Side-chain replacements in a minibinder against a peptidylprolyl isomerase

The target is a peptidylprolyl isomerase from Basidiomycota.

Target sequence: MAKPGNRVSMRYVGKLQNGSVFDSNTKGRPFSFRLGKGEVIKGWDEGVKGMQVGSERRLTCPPHLAYGKTKLPGIPANSTLIFDVKLLEIK

Starting minibinder: EEEEFEEDEDEEGGGLLSYLSRRARRRIVRLLVRAAREGNDEEAREQLRGFFIPRNLMRYLFREVRRYRRDPDAFRRFLRRVLLAR

A model of the two together, with the target as the first chain:
């Protein structure tokens, strides 16, 4: 299962609370990062821990676990984000 | 006294990558400055692949890489203001 320090490969769909998809990775090269190192939003570093390969989770990330007060293109300030994630691989 | 809130109380617009660790932000700045200096955007994109940067933000950042291609020192200062602000 996924532990801090592991490099993990994932699929995801990220949505605003109104259902609009602001980003996704559902085909092609998976998204890969080192877990627990602040390379992703805090909600991911916390919520991916303990996932088994092949499993899926829905992560509901309030602003302090996502982008906070920062307004990004297509993502309003203080957004709660919903991610459907699937763990493909632990390296 | 008619003014209670100041719009300019923002500290330089906030950090666009404040959701990442300081170490990650510094690595990203280094990679983007190198891309502006060397013109190797695809290599920089590959090395940034391990950081969660939304697609539209990534597009914005590389537009700025191309805009500052001939002035990487100015780009580093710009990026430190925009990405590393607290």
């Amino acid at each position: 299962m996924a532990k801090p320090g592991n490099r993990v490969s994932m699929r995801y769909v990220g949505k605003l609370q109104n259902g609009s998809v602001f980003d996704s990775n559902t085909k092609g090269r998976p998204f890969s990062f080192r877990l627990g190192k602040g390379e992703v939003i805090k909600g991911w570093d916390e919520g991916v821990k303990g996932m088994q390969v092949g499993s899926e989770r829905r992560l509901t990330c309030p602003p302090h676990l996502a982008y906070g007060k920062t307004k990004l293109p297509g993502i309003p300030a203080n957004s709660t984000l919903i991610f459907d994630v699937k763990l493909l691989e632990i390296k | 006294e008619e003014e209670e809130f100041e719009e300019d109380e923002d500290e330089e617009g906030g950090g666009l990558l404040s959701y990442l660790s300081r170490r990650a932000r510094r690595r990203i700045v280094r990679l983007l400055v190198r891309a502006a200096r060397e013109g190797n955007d695809e290599e920089a994109r590959e090395q940034l692949r391990g950081f969660f940067i939304p697609r539209n933000l990534m597009r914005y950042l590389f537009r700025e890489v191309r805009r500052y291609r001939r002035d990487p020192d100015a780009f580093r200062r710009f990026l430190r203001r925009v990405l590393l602000a607290r």

All structures here are computed, and every change in binding is a prediction drawn from them, not a measurement.

The first mutant is S21→Y. The binder's loop serine hydrogen-bonds to the backbones of target K37 and G38 and sits against G38. A large loss is predicted, and the complex no longer takes a reliable shape. A bulky ring probably cannot fit so close to the target backbone.

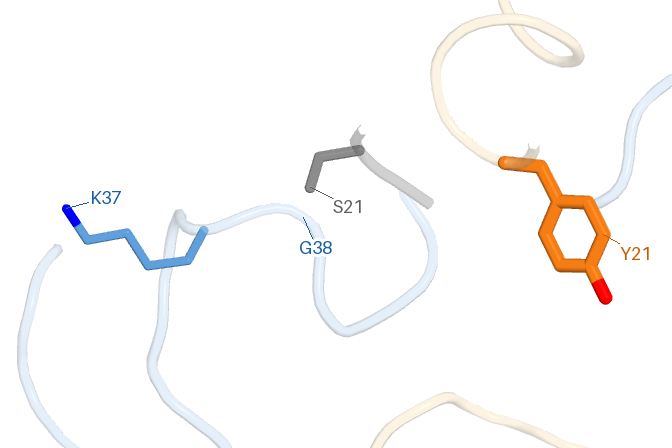
S21→Y laid onto the earlier pose near target K37 and G38, with the old side chain gray, the new one orange and target residues blue. Each close-up shows one of several predicted models, with close polar atoms joined by dashes; the description keeps to bonds found in a majority of the models.

Next comes A24→I/F52→M. Binder A24 grazes target G38, while F52 sits in a pocket of target Y12, F31, V40, W44 and F83 and makes a backbone hydrogen bond with E39. The pair is predicted to be tolerated, without gain, so the starting design remains the incumbent. I24 reaches target E39, and M52 keeps the backbone bond while touching V40, I41, W44 and F83. The pocket seems to accept a flexible hydrophobic chain.

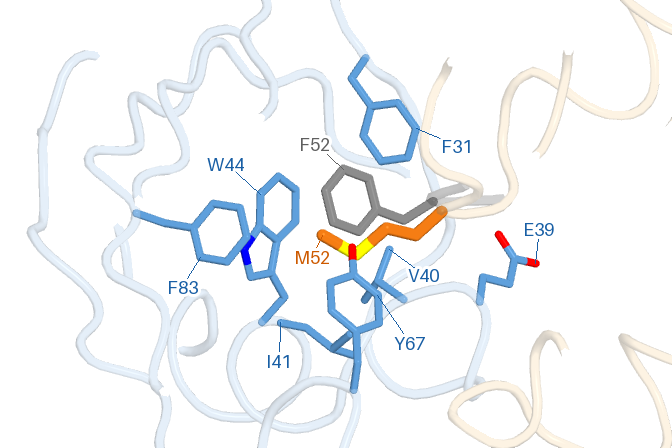
F52→M among target F31, V40, I41, W44 and F83.

S21→R/A24→V/E46→Q/P54→E revisits positions 21 and 24, and also alters E46, which forms a salt bridge with target R29, and P54, which rests on target Y67. This is expected to hurt badly. No convincing complex emerges. Crowding at 21, the lost salt bridge and a charge on a hydrophobic patch are all plausible causes.

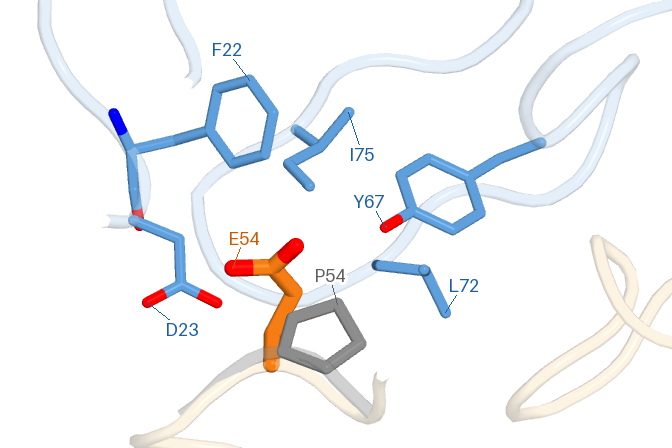
P54→E laid onto the earlier pose near target F22, Y67, L72 and I75.

In Y19→F/P54→M, the outgoing tyrosine lies against target I41 and Y67, and the proline against Y67 too. The mutant underperforms severely in silico, and its placement is uncertain. Losing the hydroxyl or the proline's rigidity could be responsible, but the two cannot be separated.

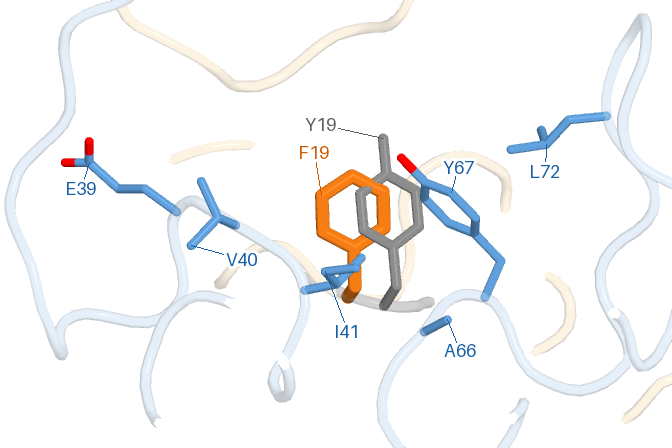
Y19→F beside target I41, A66 and Y67.

L20→F/F51→V/F52→W/L57→S changes the pocket residue along with L20 (on target E39 and V40), F51 (on E39) and L57 (brushing L72 and P73). It is expected to reduce affinity sharply, and no dependable binding mode is found. Tryptophan may overfill the pocket, though any of the others could contribute.

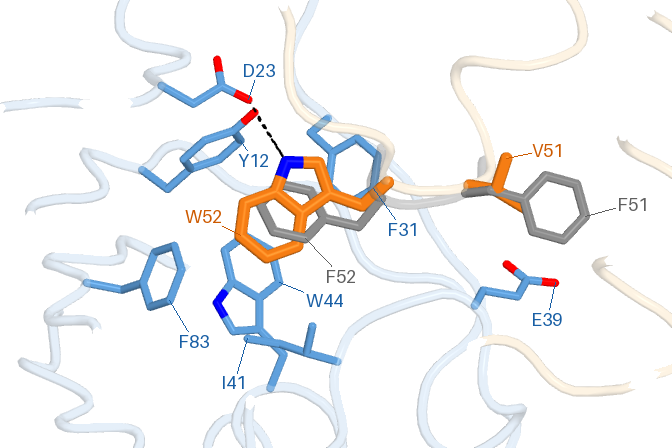
F52→W and F51→V with target Y12, F31, E39, W44 and F83.

S21→Q/G50→Y replaces the serine at target K37 and G38 and a glycine that skims target F31, S32, F33 and E39. The result is a large predicted loss, with no settled arrangement of the chains. Every larger residue tried at 21 has accompanied such a loss, suggesting tight space, although a ring at 50 might also clash.

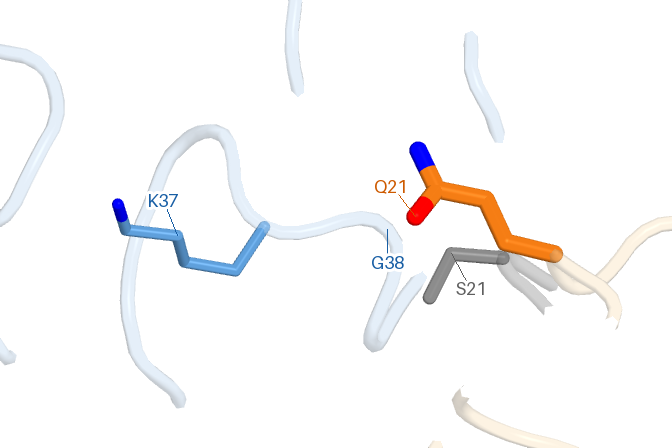
S21→Q laid onto the earlier pose beside target K37 and G38.

F52→Y/N56→P/R63→E involves the pocket phenylalanine, a helix residue touching target P73, and an arginine with no steady target contact. This mutant is expected to enhance affinity greatly and becomes the incumbent. Y52 keeps the ring's contacts and adds a hydrogen bond to target D23, P56 still meets P73, and E63 stays clear. The new bond may contribute, or proline may stiffen the start of its helix, but no replacement can be credited alone.

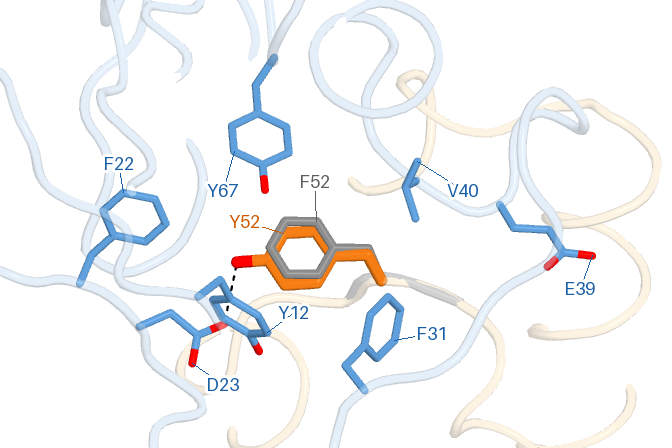
F52→Y with target Y12, D23, F31, E39 and V40.

With G15→L/L20→E, the binder gives up a glycine now just touching target T70 and the leucine on target E39 and V40. The combination is predicted to be very damaging and cannot be docked with any certainty. Glutamate may be repelled by E39, and leucine may restrict a glycine-rich loop.

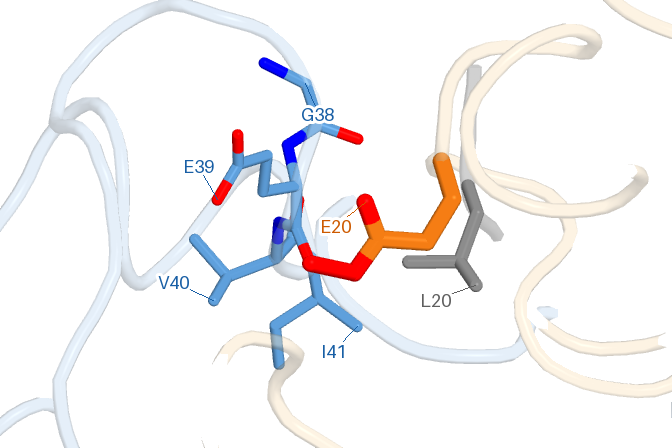
L20→E near target G38, E39, V40 and I41.

E46→Q/R49→I/I53→V/P56→L alters both binder residues at target R29: the salt-bridging E46, and R49, which lies against it despite their like charges. I53 has no steady target contact, and P56 touches target P73. Affinity is expected to fall steeply, and the modelled complex is unreliable. Losing the salt bridge or the proline may outweigh any relief from repulsion.

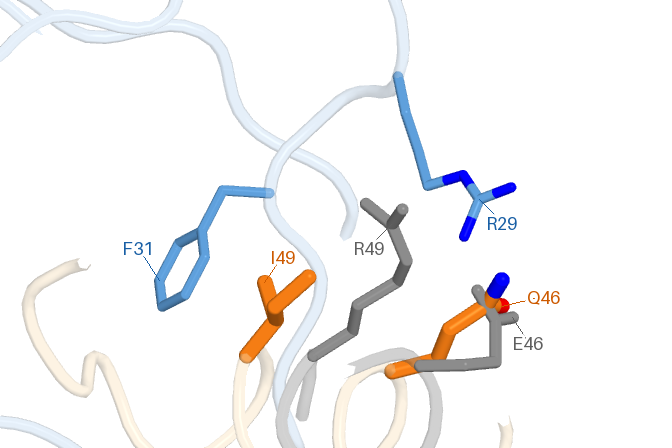
R49→I and E46→Q near target R29 and F31.

Y19→V, on its own, shortens the side chain covering target I41 and Y67. The predicted loss is large, leaving no well-defined interface. Valine probably lacks the reach to cover this patch, and being hydrophobic is apparently not enough.

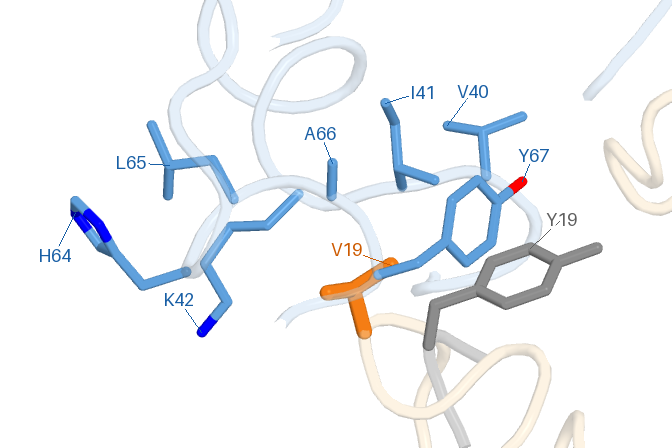
Y19→V near target V40, I41, A66 and Y67.

R55→K swaps an arginine that has a salt bridge and a backbone hydrogen bond with target D23, plus a hydrogen bond to the backbone of target S24. No real change is predicted, and the incumbent stays. Lysine retains the salt bridge and the S24 bond, so either positive side chain seems to serve.

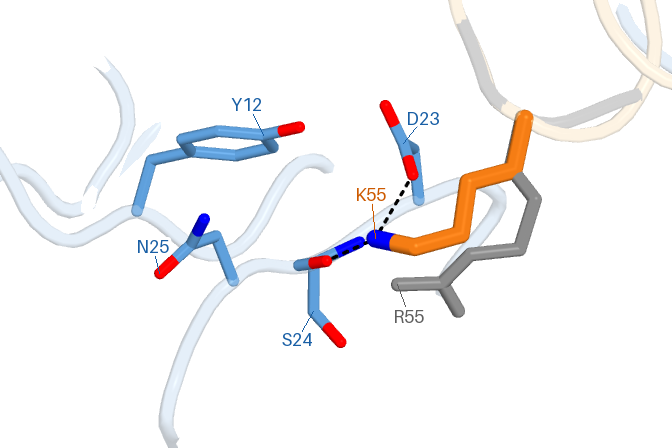
R55→K beside target D23 and S24.

S18→N/Y52→L replaces a serine now only grazing target T70 and the pocket tyrosine bonded to target D23. The mutant comes out level in silico and is not kept. N18 makes no lasting contact. L52 touches target Y12, F31, V40, I41 and W44 and keeps the backbone bond to E39, while binder S21 regains its bond to target K37. The hydroxyl's bond to D23 is gone, so hydrophobic filling looks more important than that bond.

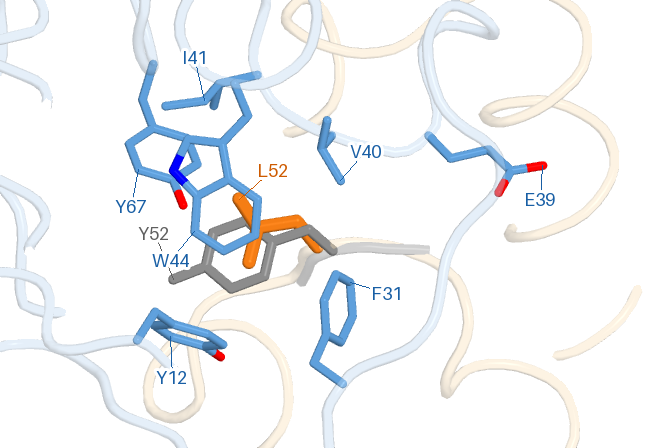
Y52→L among target Y12, F31, V40, I41 and W44.

F51→I changes the loop residue lying on target E39. It is expected to help, and the mutant takes over as incumbent. Isoleucine only brushes target F31 and E39, so added contact does not explain the gain. Its branched side chain might steady the backbone next to the pocket residue.

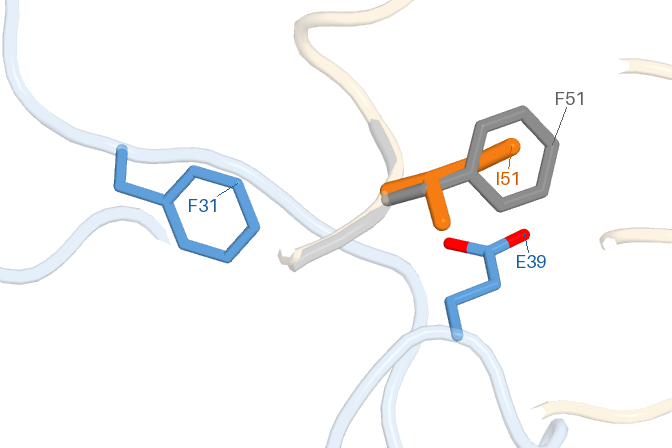
F51→I beside target F31 and E39.

In E3→H/L16→M, the glutamate has no steady target contact and the leucine rests on target L72. The pair outperforms the incumbent in silico and is carried forward. H3 stays off the target and M16 still lies on L72. Flexible methionine may fit better, but the contacts reveal no clear cause.

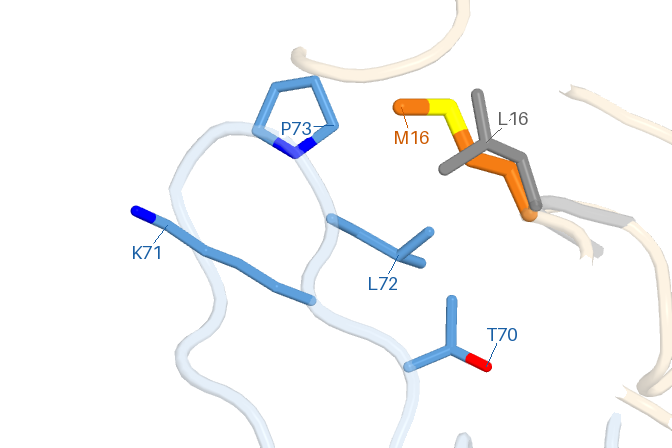
L16→M near target T70, K71, L72 and P73.

G14→D adds a side chain to a loop position in glancing contact with target T70. The predicted effect is neutral, so glycine stays. D14 hydrogen-bonds to T70 through its backbone, and the acidic group seems to add little.

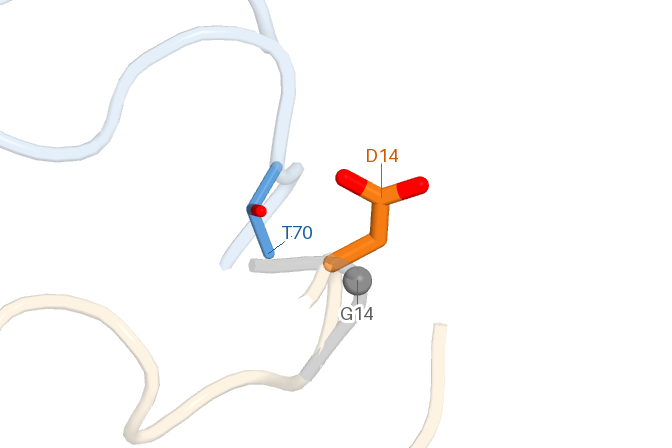
G14→D beside target T70.

D8→L/V33→L/R59→E/L61→M changes helix residues that all lack steady contact with the target. The set is predicted to be advantageous and becomes the incumbent. None of the new residues engages the target either, so any benefit is presumably indirect, perhaps through helix stability or overall charge.

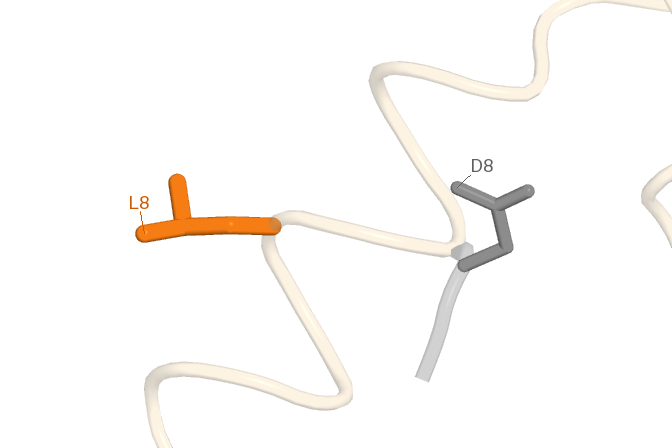
D8→L with the old binder laid onto the new pose and no target residue close enough to draw.

Y19→Q/E46→D/R49→Q/Y60→L replaces the tyrosine on target I41 and Y67, both residues at target R29, and a tyrosine on target P73. This is expected to reduce affinity, and the incumbent stands. Q19 keeps Y67 but loses I41, and the shorter D46 no longer forms the salt bridge. Q49 and L60 still touch R29 and P73 respectively. Binder L20 picks up target V40, while P54 loses target F22 and I75. Thinner hydrophobic coverage and the broken salt bridge are the likely costs.

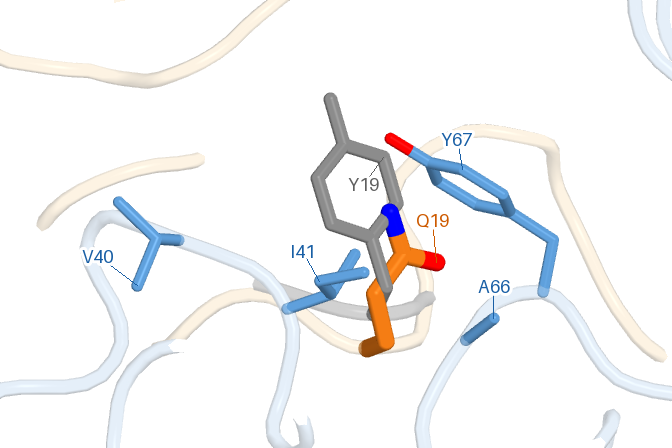
Y19→Q near target V40, I41, A66 and Y67.

The best design overall carries E3→H/D8→L/L16→M/V33→L/F51→I/F52→Y/N56→P/R59→E/L61→M/R63→E. It has a confidently modelled interface and a large predicted gain over the start.

Final sequence: EEHEFEELEDEEGGGMLSYLSRRARRRIVRLLLRAAREGNDEEAREQLRGIYIPRPLMEYMFEEVRRYRRDPDAFRRFLRRVLLAR

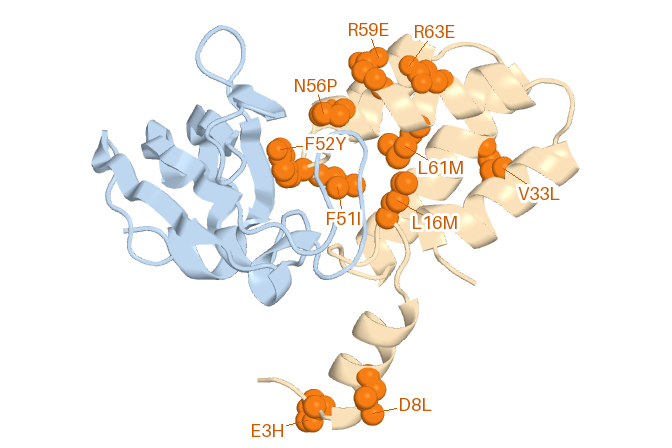
The final complex, target pale blue and binder pale orange, with side chains that differ from the start as orange spheres.

The predictions favor a hydrophobic residue at binder position 52, filling the target pocket of Y12, F31, V40 and W44 with its backbone bonded to E39. The best design uses tyrosine, which also reaches target D23, though leucine and methionine are tolerated in the mutants tried. They also favor tyrosine at 19 over target I41 and Y67, a small serine at 21 against G38, and isoleucine over phenylalanine at 51.

Around that core, the favored design puts a positive side chain at 55 for target D23 and a glutamate at 46 for target R29. Binder P54 covers target F22, Y67 and I75, L20 rests on target E39, and binder M16, P56, L57 and Y60 cover the target's L72 and P73 patch.

The clearest things to avoid are a bulky residue at 21 and a short one at 19, each predicted to be very damaging alone. Tryptophan at 52, an acid at 20, and replacing E46 or P54 also look risky, but that evidence comes only from mutants with several replacements.